Replacements at the interface of a nanobody with an S24 family peptidase

The starting design is a 121-residue nanobody that sits against an S24 family peptidase from Arcobacter arenosus, using all three CDR loops and part of its framework. All structures and changes in binding described here come from prediction, not measurement.

Target sequence: MKLEYIDIFDDNKTKVLIIQRDLINDEEFNEKSLFALIVDGKSMQPKILDKEVIVVDLSQKIVLDEKIYVVHFEGKMWVKKYDETSQNFISINPEFSHLVYNKDEVHIVGKVLDISR

Starting design: QVQLVESGGGSVQAGGSLRLSCAASGVTDIIYAMGWFRQAPGKQREFVAAINSFGGSTYYADSVKGRFTITRDNAKNTMYLQMDSLKPEDTAVYYCNAVLLSDSGRFEQYWGQGTQVTVSS

This is the structural model for those sequences.
């Protein structure tokens, strides 16, 4: 499948991400609600690399333990893992452990799909 | 309806400063990024600066780095460009840009009408 996205690091040019469906590890996703984003930062390394293009399912707003989401808080977006024990969104990279948000503080943009490299 | 309105343009002497503002109204979607582009007569529009909502990072064209500062007031959906140490080559029409992410997963770009910046030697 093809997803258009805006490359804000390349003069806002429209780019296309090509995804093979058999590389998507998620059991369920809504193809009509998928979009691509460029990650800015290292807070999810080594799982998600800086400047990596990720795929987000906007239809998935209910948080599940150990799943990765894009969240929005006070005009900023973040890629975070949900930890059910603490009910917080946390970074995978321990160097960014100070960036923690309770699930009630943020708006869930959508779930990041797990796609084989 | 989304509208972007620039203000703060004008004429200054070289070495002077200007502060541009871009107010976004009618925004119901998430603002993914906002930025400034400029176009001088007879030239293609070029990137100046951007601030993205993803981590709040800022980016600058090499020609303005260290002289221009982009900021955003998220509560007002307003973006600013502080332009210091202005040079005649900064003369251009400056355009505000916003990239929004709709509820249906579409990116849409919006542009202001532009504001003239003129730097005299």
């Amino acid at each position: 499948m093809k997803l258009e996205y805006i490359d804000i690091f390349d003069d806002n040019k429209t780019k296309v991400l090509i995804i093979q469906r058999d590389l998507i590890n998620d059991e369920e996703f809504n193809e009509k609600s998928l979009f691509a984003l460029i990650v800015d930062g290292k807070s999810m390394q080594p799982k998600i690399l800086d400047k990596e293009v990720i795929v987000v399912d906007l239809s998935q707003k209910i948080v599940l333990d150990e799943k990765i989401y894009v969240v929005h808080f006070e005009g900023k977006m973040w890629v975070k893992k949900y930890d059910e024990t603490s009910q917080n969104f946390i970074s995978i990279n321990p160097e960014f452990s100070h960036l923690v948000y309770n699930k009630d503080e943020v708006h869930i943009v959508g779930k990041v799909l797990d796609i084989s490299r | 309806q989304v509208q972007l309105v620039e203000s703060g343009g004008g004429s200054v002497q070289a070495g002077g400063s200007l502060r541009l503002s871009c107010a976004a109204s009618g925004v119901t979607d998430i603002i993914y990024a906002m930025g400034w582009f400029r176009q001088a007569p007879g030239k293609q529009r070029e990137f100046v600066a951007a601030i993205n909502s993803f981590g709040g990072s800022t980016y600058y064209a090499d020609s303005v780095k260290g002289r221009f500062t982009i900021t955003r007031d998220n509560a007002k959906n307003t973006m600013y460009l502080q332009m210091d140490s202005l040079k005649p080559e900064d003369t251009a029409v400056y355009y505000c840009n916003a990239v929004l992410l709709s509820d249906s997963g579409r990116f849409e770009q919006y542009w202001g009408q532009g504001t003239q910046v003129t730097v005299s030697s």

Numbering is sequential along each chain, not by antibody convention, and residues belong to the binder unless assigned to the target. In CDR1, Y32 lies against target I8, L37 and M77 and hydrogen bonds to the target backbone at I38. In CDR2, S53 pairs its backbone with that of target M77, F54 rests on a mostly nonpolar patch, and N52, S57 and Y59 hydrogen bond to target D40. In CDR3, V99, L101 and F107 cover the strands around target I6 and F35, while N97 bonds to target N12. Each round modifies the best design so far, called the parent.

Round 1 replaces A with P at position 50 and V with I at position 99, and the pair is predicted to be advantageous. In CDR2, P50 reaches target F9, where alanine had no stable contact, and I99 stays on target I6. Better nonpolar packing may outweigh the hydrogen bonds lost by N74 and Q109, but neither replacement can be credited alone. This variant becomes the parent.

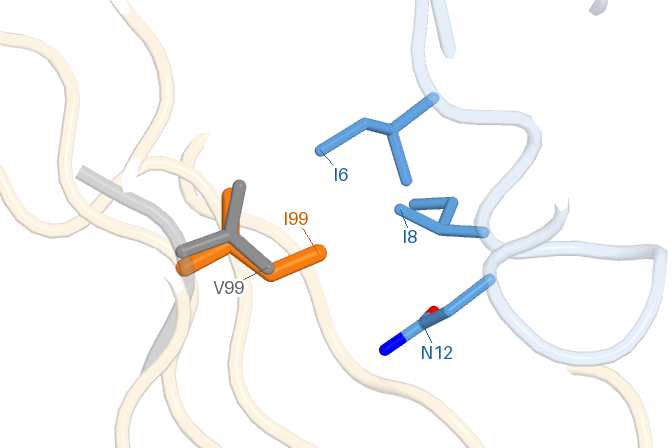
V to I at position 99 beside target I6, I8 and N12, with the old side chain gray, the new one orange and target residues blue. The close-ups each come from a single predicted structure, whose polar contacts are dashed; the text follows the consensus of the predictions, so the two can differ.

In round 2, F to L at position 107 is predicted to be tolerated. Leucine covers target I6 and F35 as phenylalanine does, suggesting that an aromatic ring is not essential here. With no gain, the parent stays.

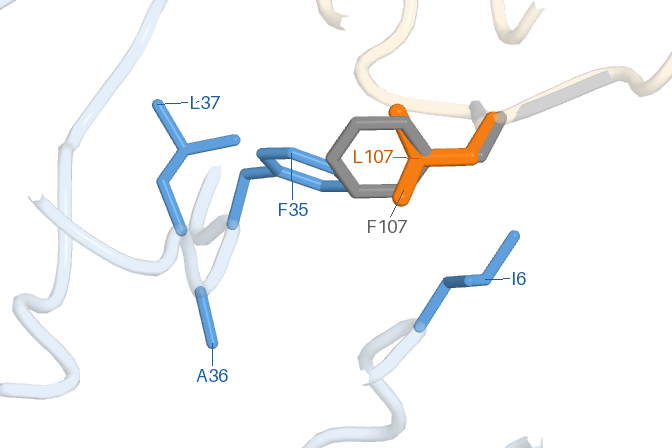
F to L at position 107, with target I6, F35, A36 and L37.

Round 3 combines F to D at position 54 with G to P at position 56, and predicted binding is about unchanged. D54 gives up packing against target L37, M77, W78 and V79 for a hydrogen bond to target S43 and a salt bridge to target K80. P56 finds no lasting partner, and S53 loses its backbone bond. The polar gains may offset these losses, and the parent is kept.

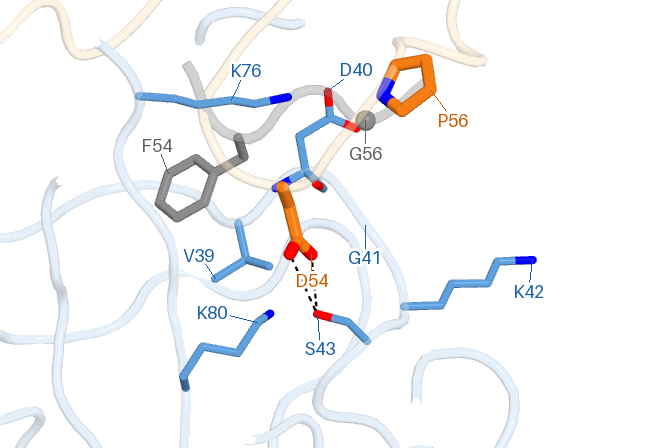
F to D at position 54 and G to P at position 56, with target D40, S43 and K80.

D to E at position 103, in round 4, is predicted to be neutral. Either acid only grazes target L58 from CDR3, so the extra length probably has little to act on. The replacement is not adopted.

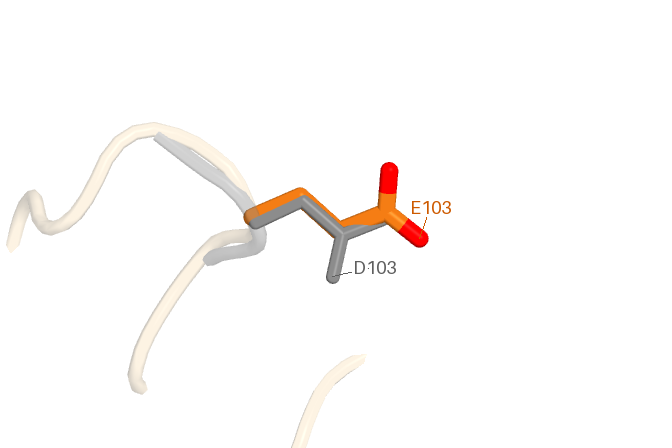
D to E at position 103, with no target residue near enough to draw.

Round 5 pairs S to T at position 57 with L to P at position 101 and is predicted to be severely damaging. In this parent S57 hydrogen bonds to target K51, whereas T57 bonds through its backbone to target D40. P101 retains target F35 and adds target L58. These contacts do not explain so large a loss, although proline may distort CDR3. Both replacements are dropped.

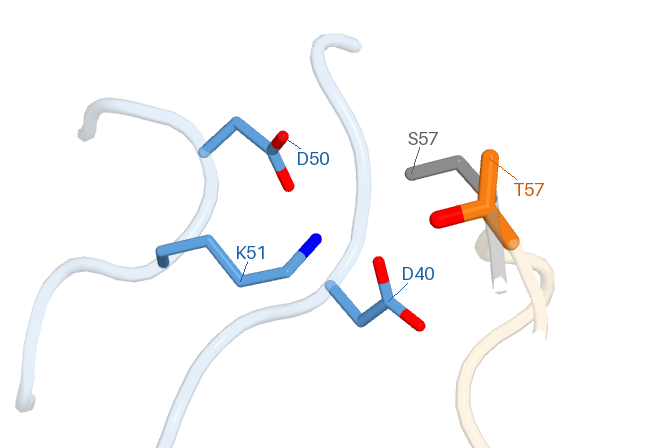
S to T at position 57, with target D40, D50 and K51.

For round 6, P to Y at position 50 and N to R at position 97, the predicted damage is large. In the parent, P50 touches target F9 and N97 bonds to target N12. The variant cannot be placed reliably, so crowding by the larger side chains is only a possibility. The parent stands.

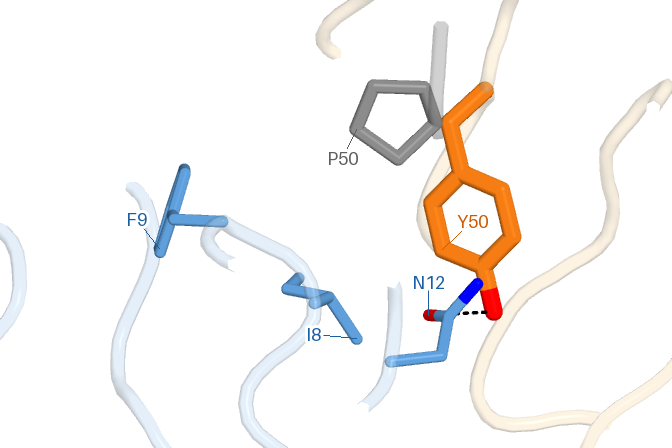
P to Y at position 50, with target I8, F9 and N12.

Round 7 introduces Y to W at position 32 and S to R at position 53, which together are predicted to be highly damaging. The original residues hydrogen bond to the target backbone at I38 and M77, respectively, and such close approaches may leave little room for bulk. The variant has no dependable modelled position and is discarded.

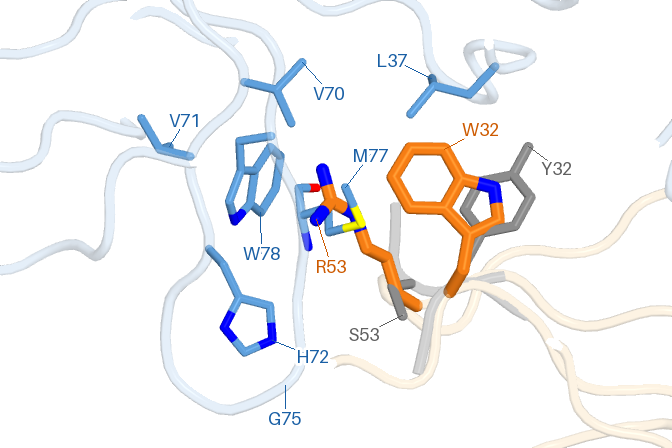
Y to W at position 32 and S to R at position 53, laid onto the parent's pose, with target L37, H72 and M77.

In round 8, I to E at position 99 joins D to E at position 103, with a strongly damaging predicted effect. How the variant would sit is uncertain. Since E103 alone is neutral, the likely cause is E99, which would put a charge where isoleucine meets the nonpolar target I6. The parent is retained.

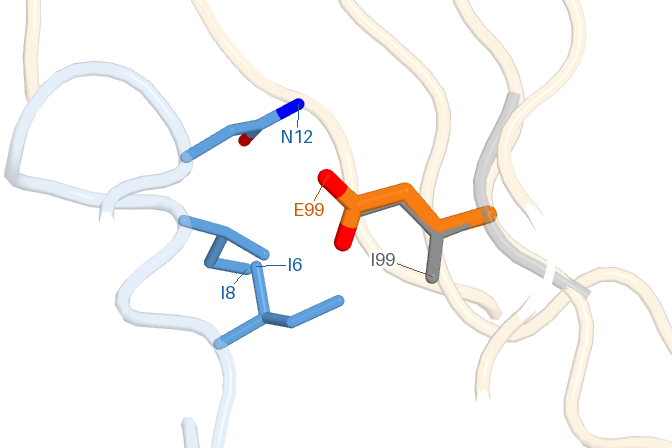
I to E at position 99, laid onto the parent's pose, with target I6, I8 and N12.

N to I at position 52, in round 9, is predicted to be damaging. Isoleucine keeps contact with target I8 and D40 and adds target F9, but A33, F47 and P50 lose their packing on target I8, D11 and F9, respectively. Despite gains elsewhere, a branched nonpolar group seems to fit poorly beside the target's aspartate. It is not kept.

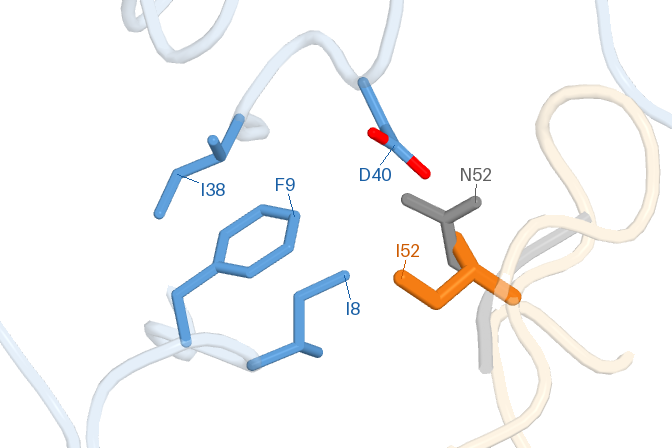
N to I at position 52, with target I8, F9, I38 and D40.

Round 10 tests Y to W at position 32 with I to T at position 99, a combination predicted to be very damaging. Tryptophan lacks the tyrosine hydroxyl and may forfeit the bond to target I38, while threonine offers target I6 less nonpolar surface. No reliable arrangement emerges to support either explanation, and the parent remains.

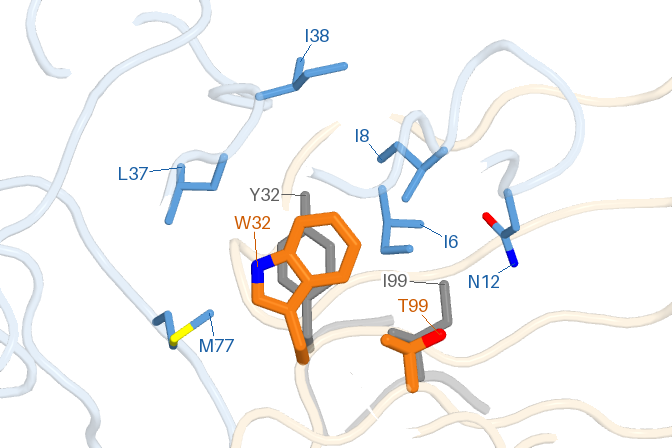
Y to W at position 32 and I to T at position 99, with target I6, L37 and I38.

The replacements of round 11, P to A at position 50 and G to P at position 105, are predicted to be tolerated. A50 lets go of target F9, while P105 in CDR3 settles against target S33, F35 and L58, a surface glycine scarcely reaches. The effects may cancel, or both may be small. Neither replacement is carried forward.

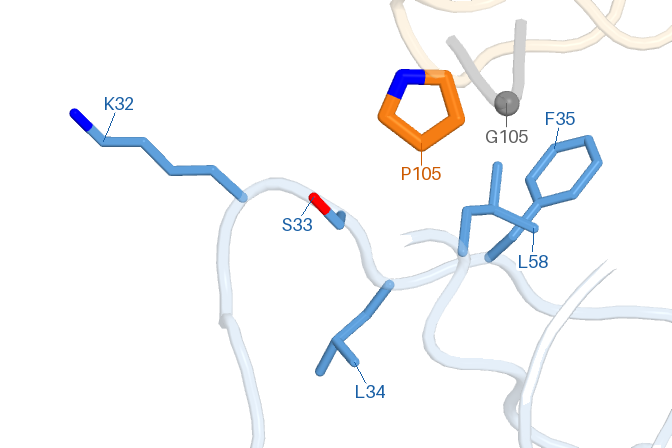
G to P at position 105, with target S33, F35 and L58.

In round 12, Y to N at position 32 is predicted to be severely damaging. Tyrosine lies on target L37 while bonding to the backbone of target I38, and asparagine is probably too short and polar to do both. The variant cannot be positioned with confidence and is set aside.

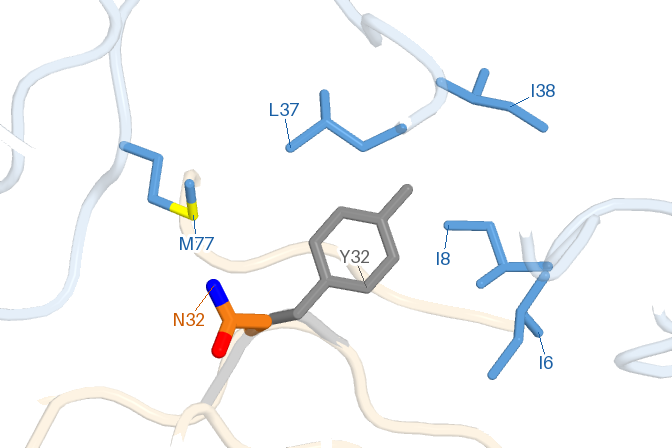
Y to N at position 32, laid onto the parent's pose, with target L37, I38 and M77.

Round 13 makes one replacement, G to E at position 55, which is predicted to be highly advantageous. Glycine only brushes target K76, whereas glutamate lies along the target loop at D40 and G41. G56 gains a backbone bond to target D40 and Y32 adds target I6 and M77, although A33, F37 and P50 lose contacts. A closer fit to the loop apparently outweighs the like charges of E55 and target D40. This variant is the new parent.

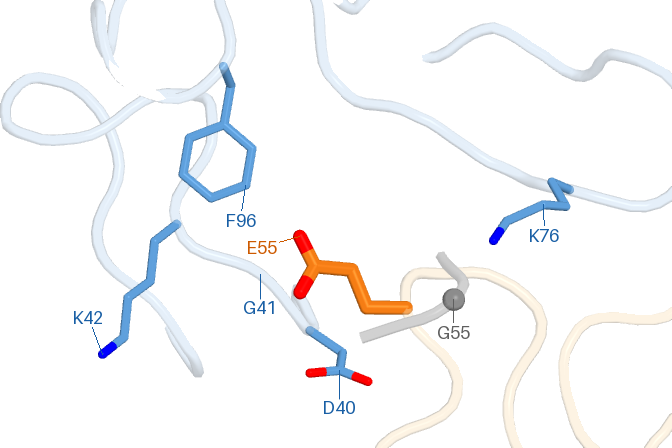
G to E at position 55, with target D40, G41, K42 and K76.

N to D at position 52 and F to I at position 107, in round 14, are predicted to be tolerated together. D52 still touches target I8 and D40 but exchanges a hydrogen bond to the latter for a like-charge approach. I107 holds target F35 and loses target Y5 and I6. New packing by A33, F37 and S57 may compensate. The parent is unchanged.

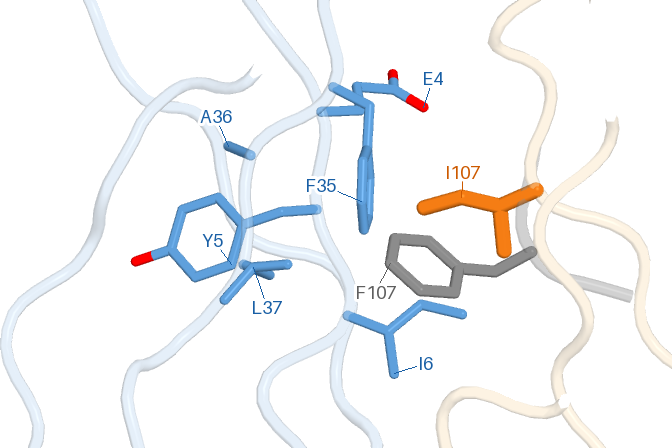
F to I at position 107, with target Y5, I6 and F35.

Round 15, S to I at position 102, is predicted to be neutral. Serine has no persistent contact and isoleucine only skims target L58, suggesting that this CDR3 position is peripheral. The parent stays.

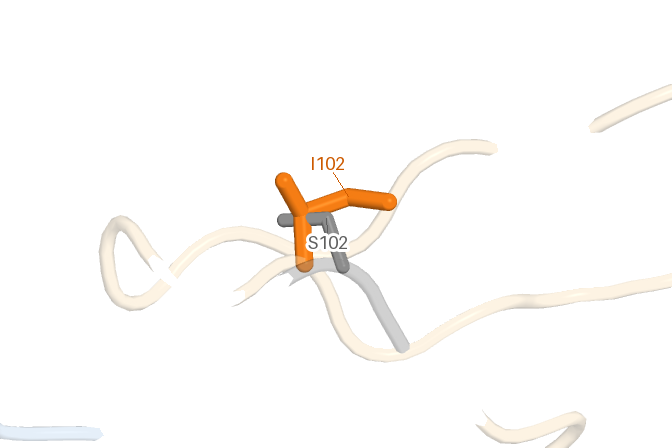
S to I at position 102, with no target residue near enough to draw.

In round 16, F to V at position 54 and N to L at position 97 are predicted to be strongly damaging. Valine probably cannot span target L37, M77 and W78 as the ring does, and leucine removes a polar group near target N12. The variant's placement is unresolved, neither replacement can be singled out, and both are dropped.

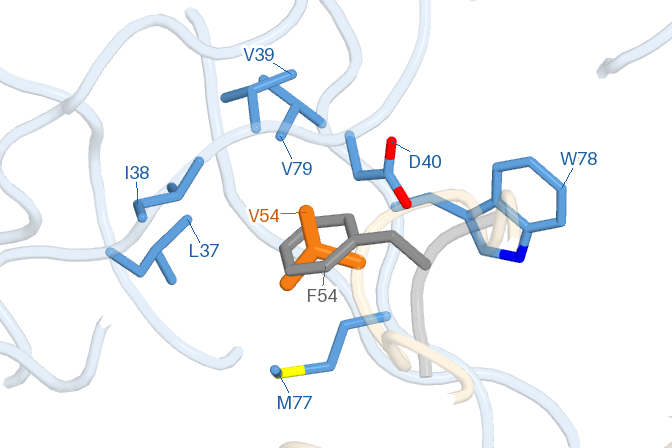
F to V at position 54, with target L37, D40, M77 and W78.

Round 17 combines N to S at position 52 with S to I at position 102 and is predicted to be advantageous. S52 keeps the hydrogen bond to target D40 with less bulk. A33 and P50 now reach target I8 and F47 reaches target F9, while Y32 and F54 shed some packing. I102 has no stable contact and is neutral alone, so serine is the likely contributor, perhaps by letting its neighbors approach. Both replacements enter the parent.

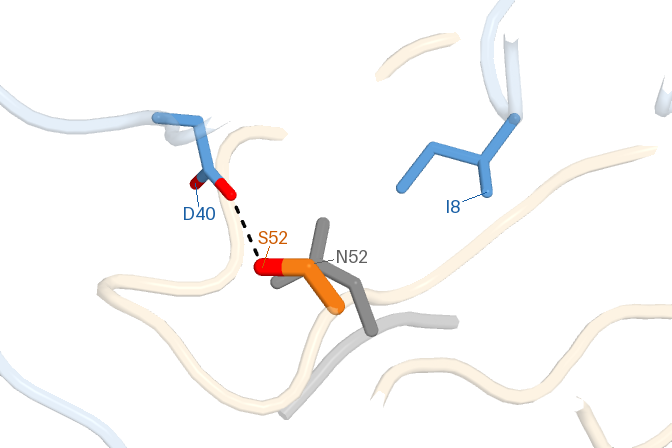
N to S at position 52, with target I8 and D40.

S to I at position 52 with F to W at position 107, in round 18, is predicted to be very damaging. I52 loses the bond to target D40 and occupies target I8 and F9, while A33, F47 and P50 lose contacts there. W107 adds target L37 to the existing packing. The resemblance to round 9 implicates isoleucine, though tryptophan may contribute. The parent is kept.

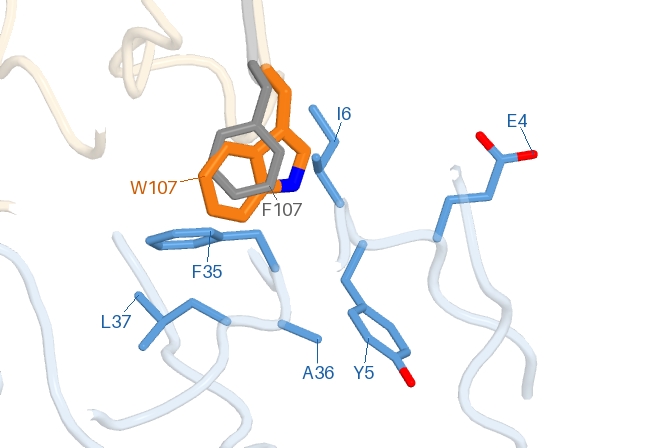
F to W at position 107, with target I6, F35 and L37.

Round 19 brings E to L at position 55 and F to Y at position 107, and the predicted effect is damaging. In this parent, E55 lies against target G41 and W78 and hydrogen bonds to target K42 and S43, whereas L55 touches only target K76. Y107 adds packing on target Y5 and L37 and a bond to the backbone of target A36. The lost loop bonds plausibly outweigh these gains, but the effects are not separated. Neither replacement is adopted.

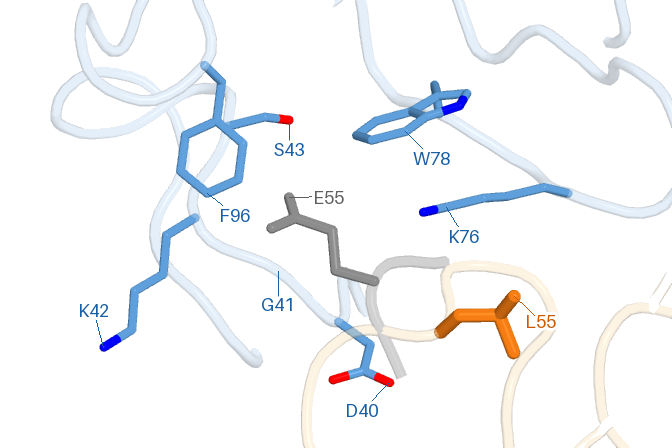
E to L at position 55, with target G41, K42, S43, K76 and W78.

The best design is that of round 17, which is predicted to bind far better than the start. It carries A to P at position 50, N to S at position 52, G to E at position 55, V to I at position 99 and S to I at position 102, and its interface is modelled with confidence.

Final design: QVQLVESGGGSVQAGGSLRLSCAASGVTDIIYAMGWFRQAPGKQREFVAPISSFEGSTYYADSVKGRFTITRDNAKNTMYLQMDSLKPEDTAVYYCNAILLIDSGRFEQYWGQGTQVTVSS

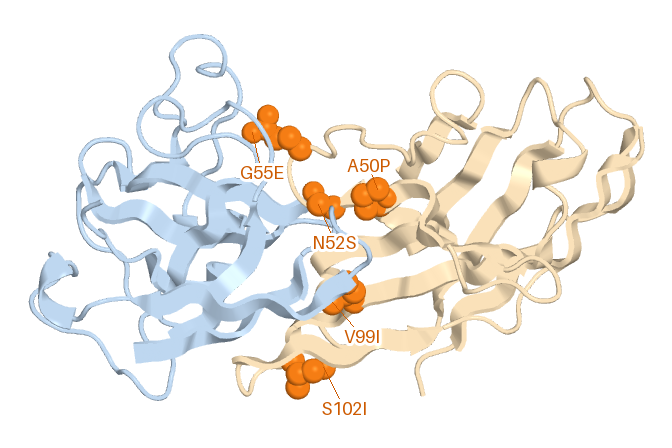
The whole final complex, with the target pale blue, the binder pale orange and side chains that differ from the start as orange spheres.

Against this target, the predictions favor a binder that combines polar contacts to the target loop from D40 to S43 with nonpolar cover of the neighboring strands. In CDR2 they favor glutamate at position 55, bonding to the target backbone at K42 and S43 and to the latter's side chain, and a small hydrogen-bonding residue at position 52 facing target D40. F54 suits the patch around target L37, M77 and W78, although a variant with aspartate there finds polar partners and fares similarly. Tyrosine is preferred at position 32, as is a nonpolar residue such as isoleucine at position 99 over target I6. Position 107 accepts leucine as well as phenylalanine, and the single replacements at positions 102 and 103 matter little.

The predictions disfavor asparagine at position 32, isoleucine at position 52 and, by inference, an acid at position 99. Tryptophan at position 32, bulky residues at positions 50, 53 and 97, valine at position 54, leucine at position 55 and proline at position 101 also warrant caution, although each appears only in paired replacements.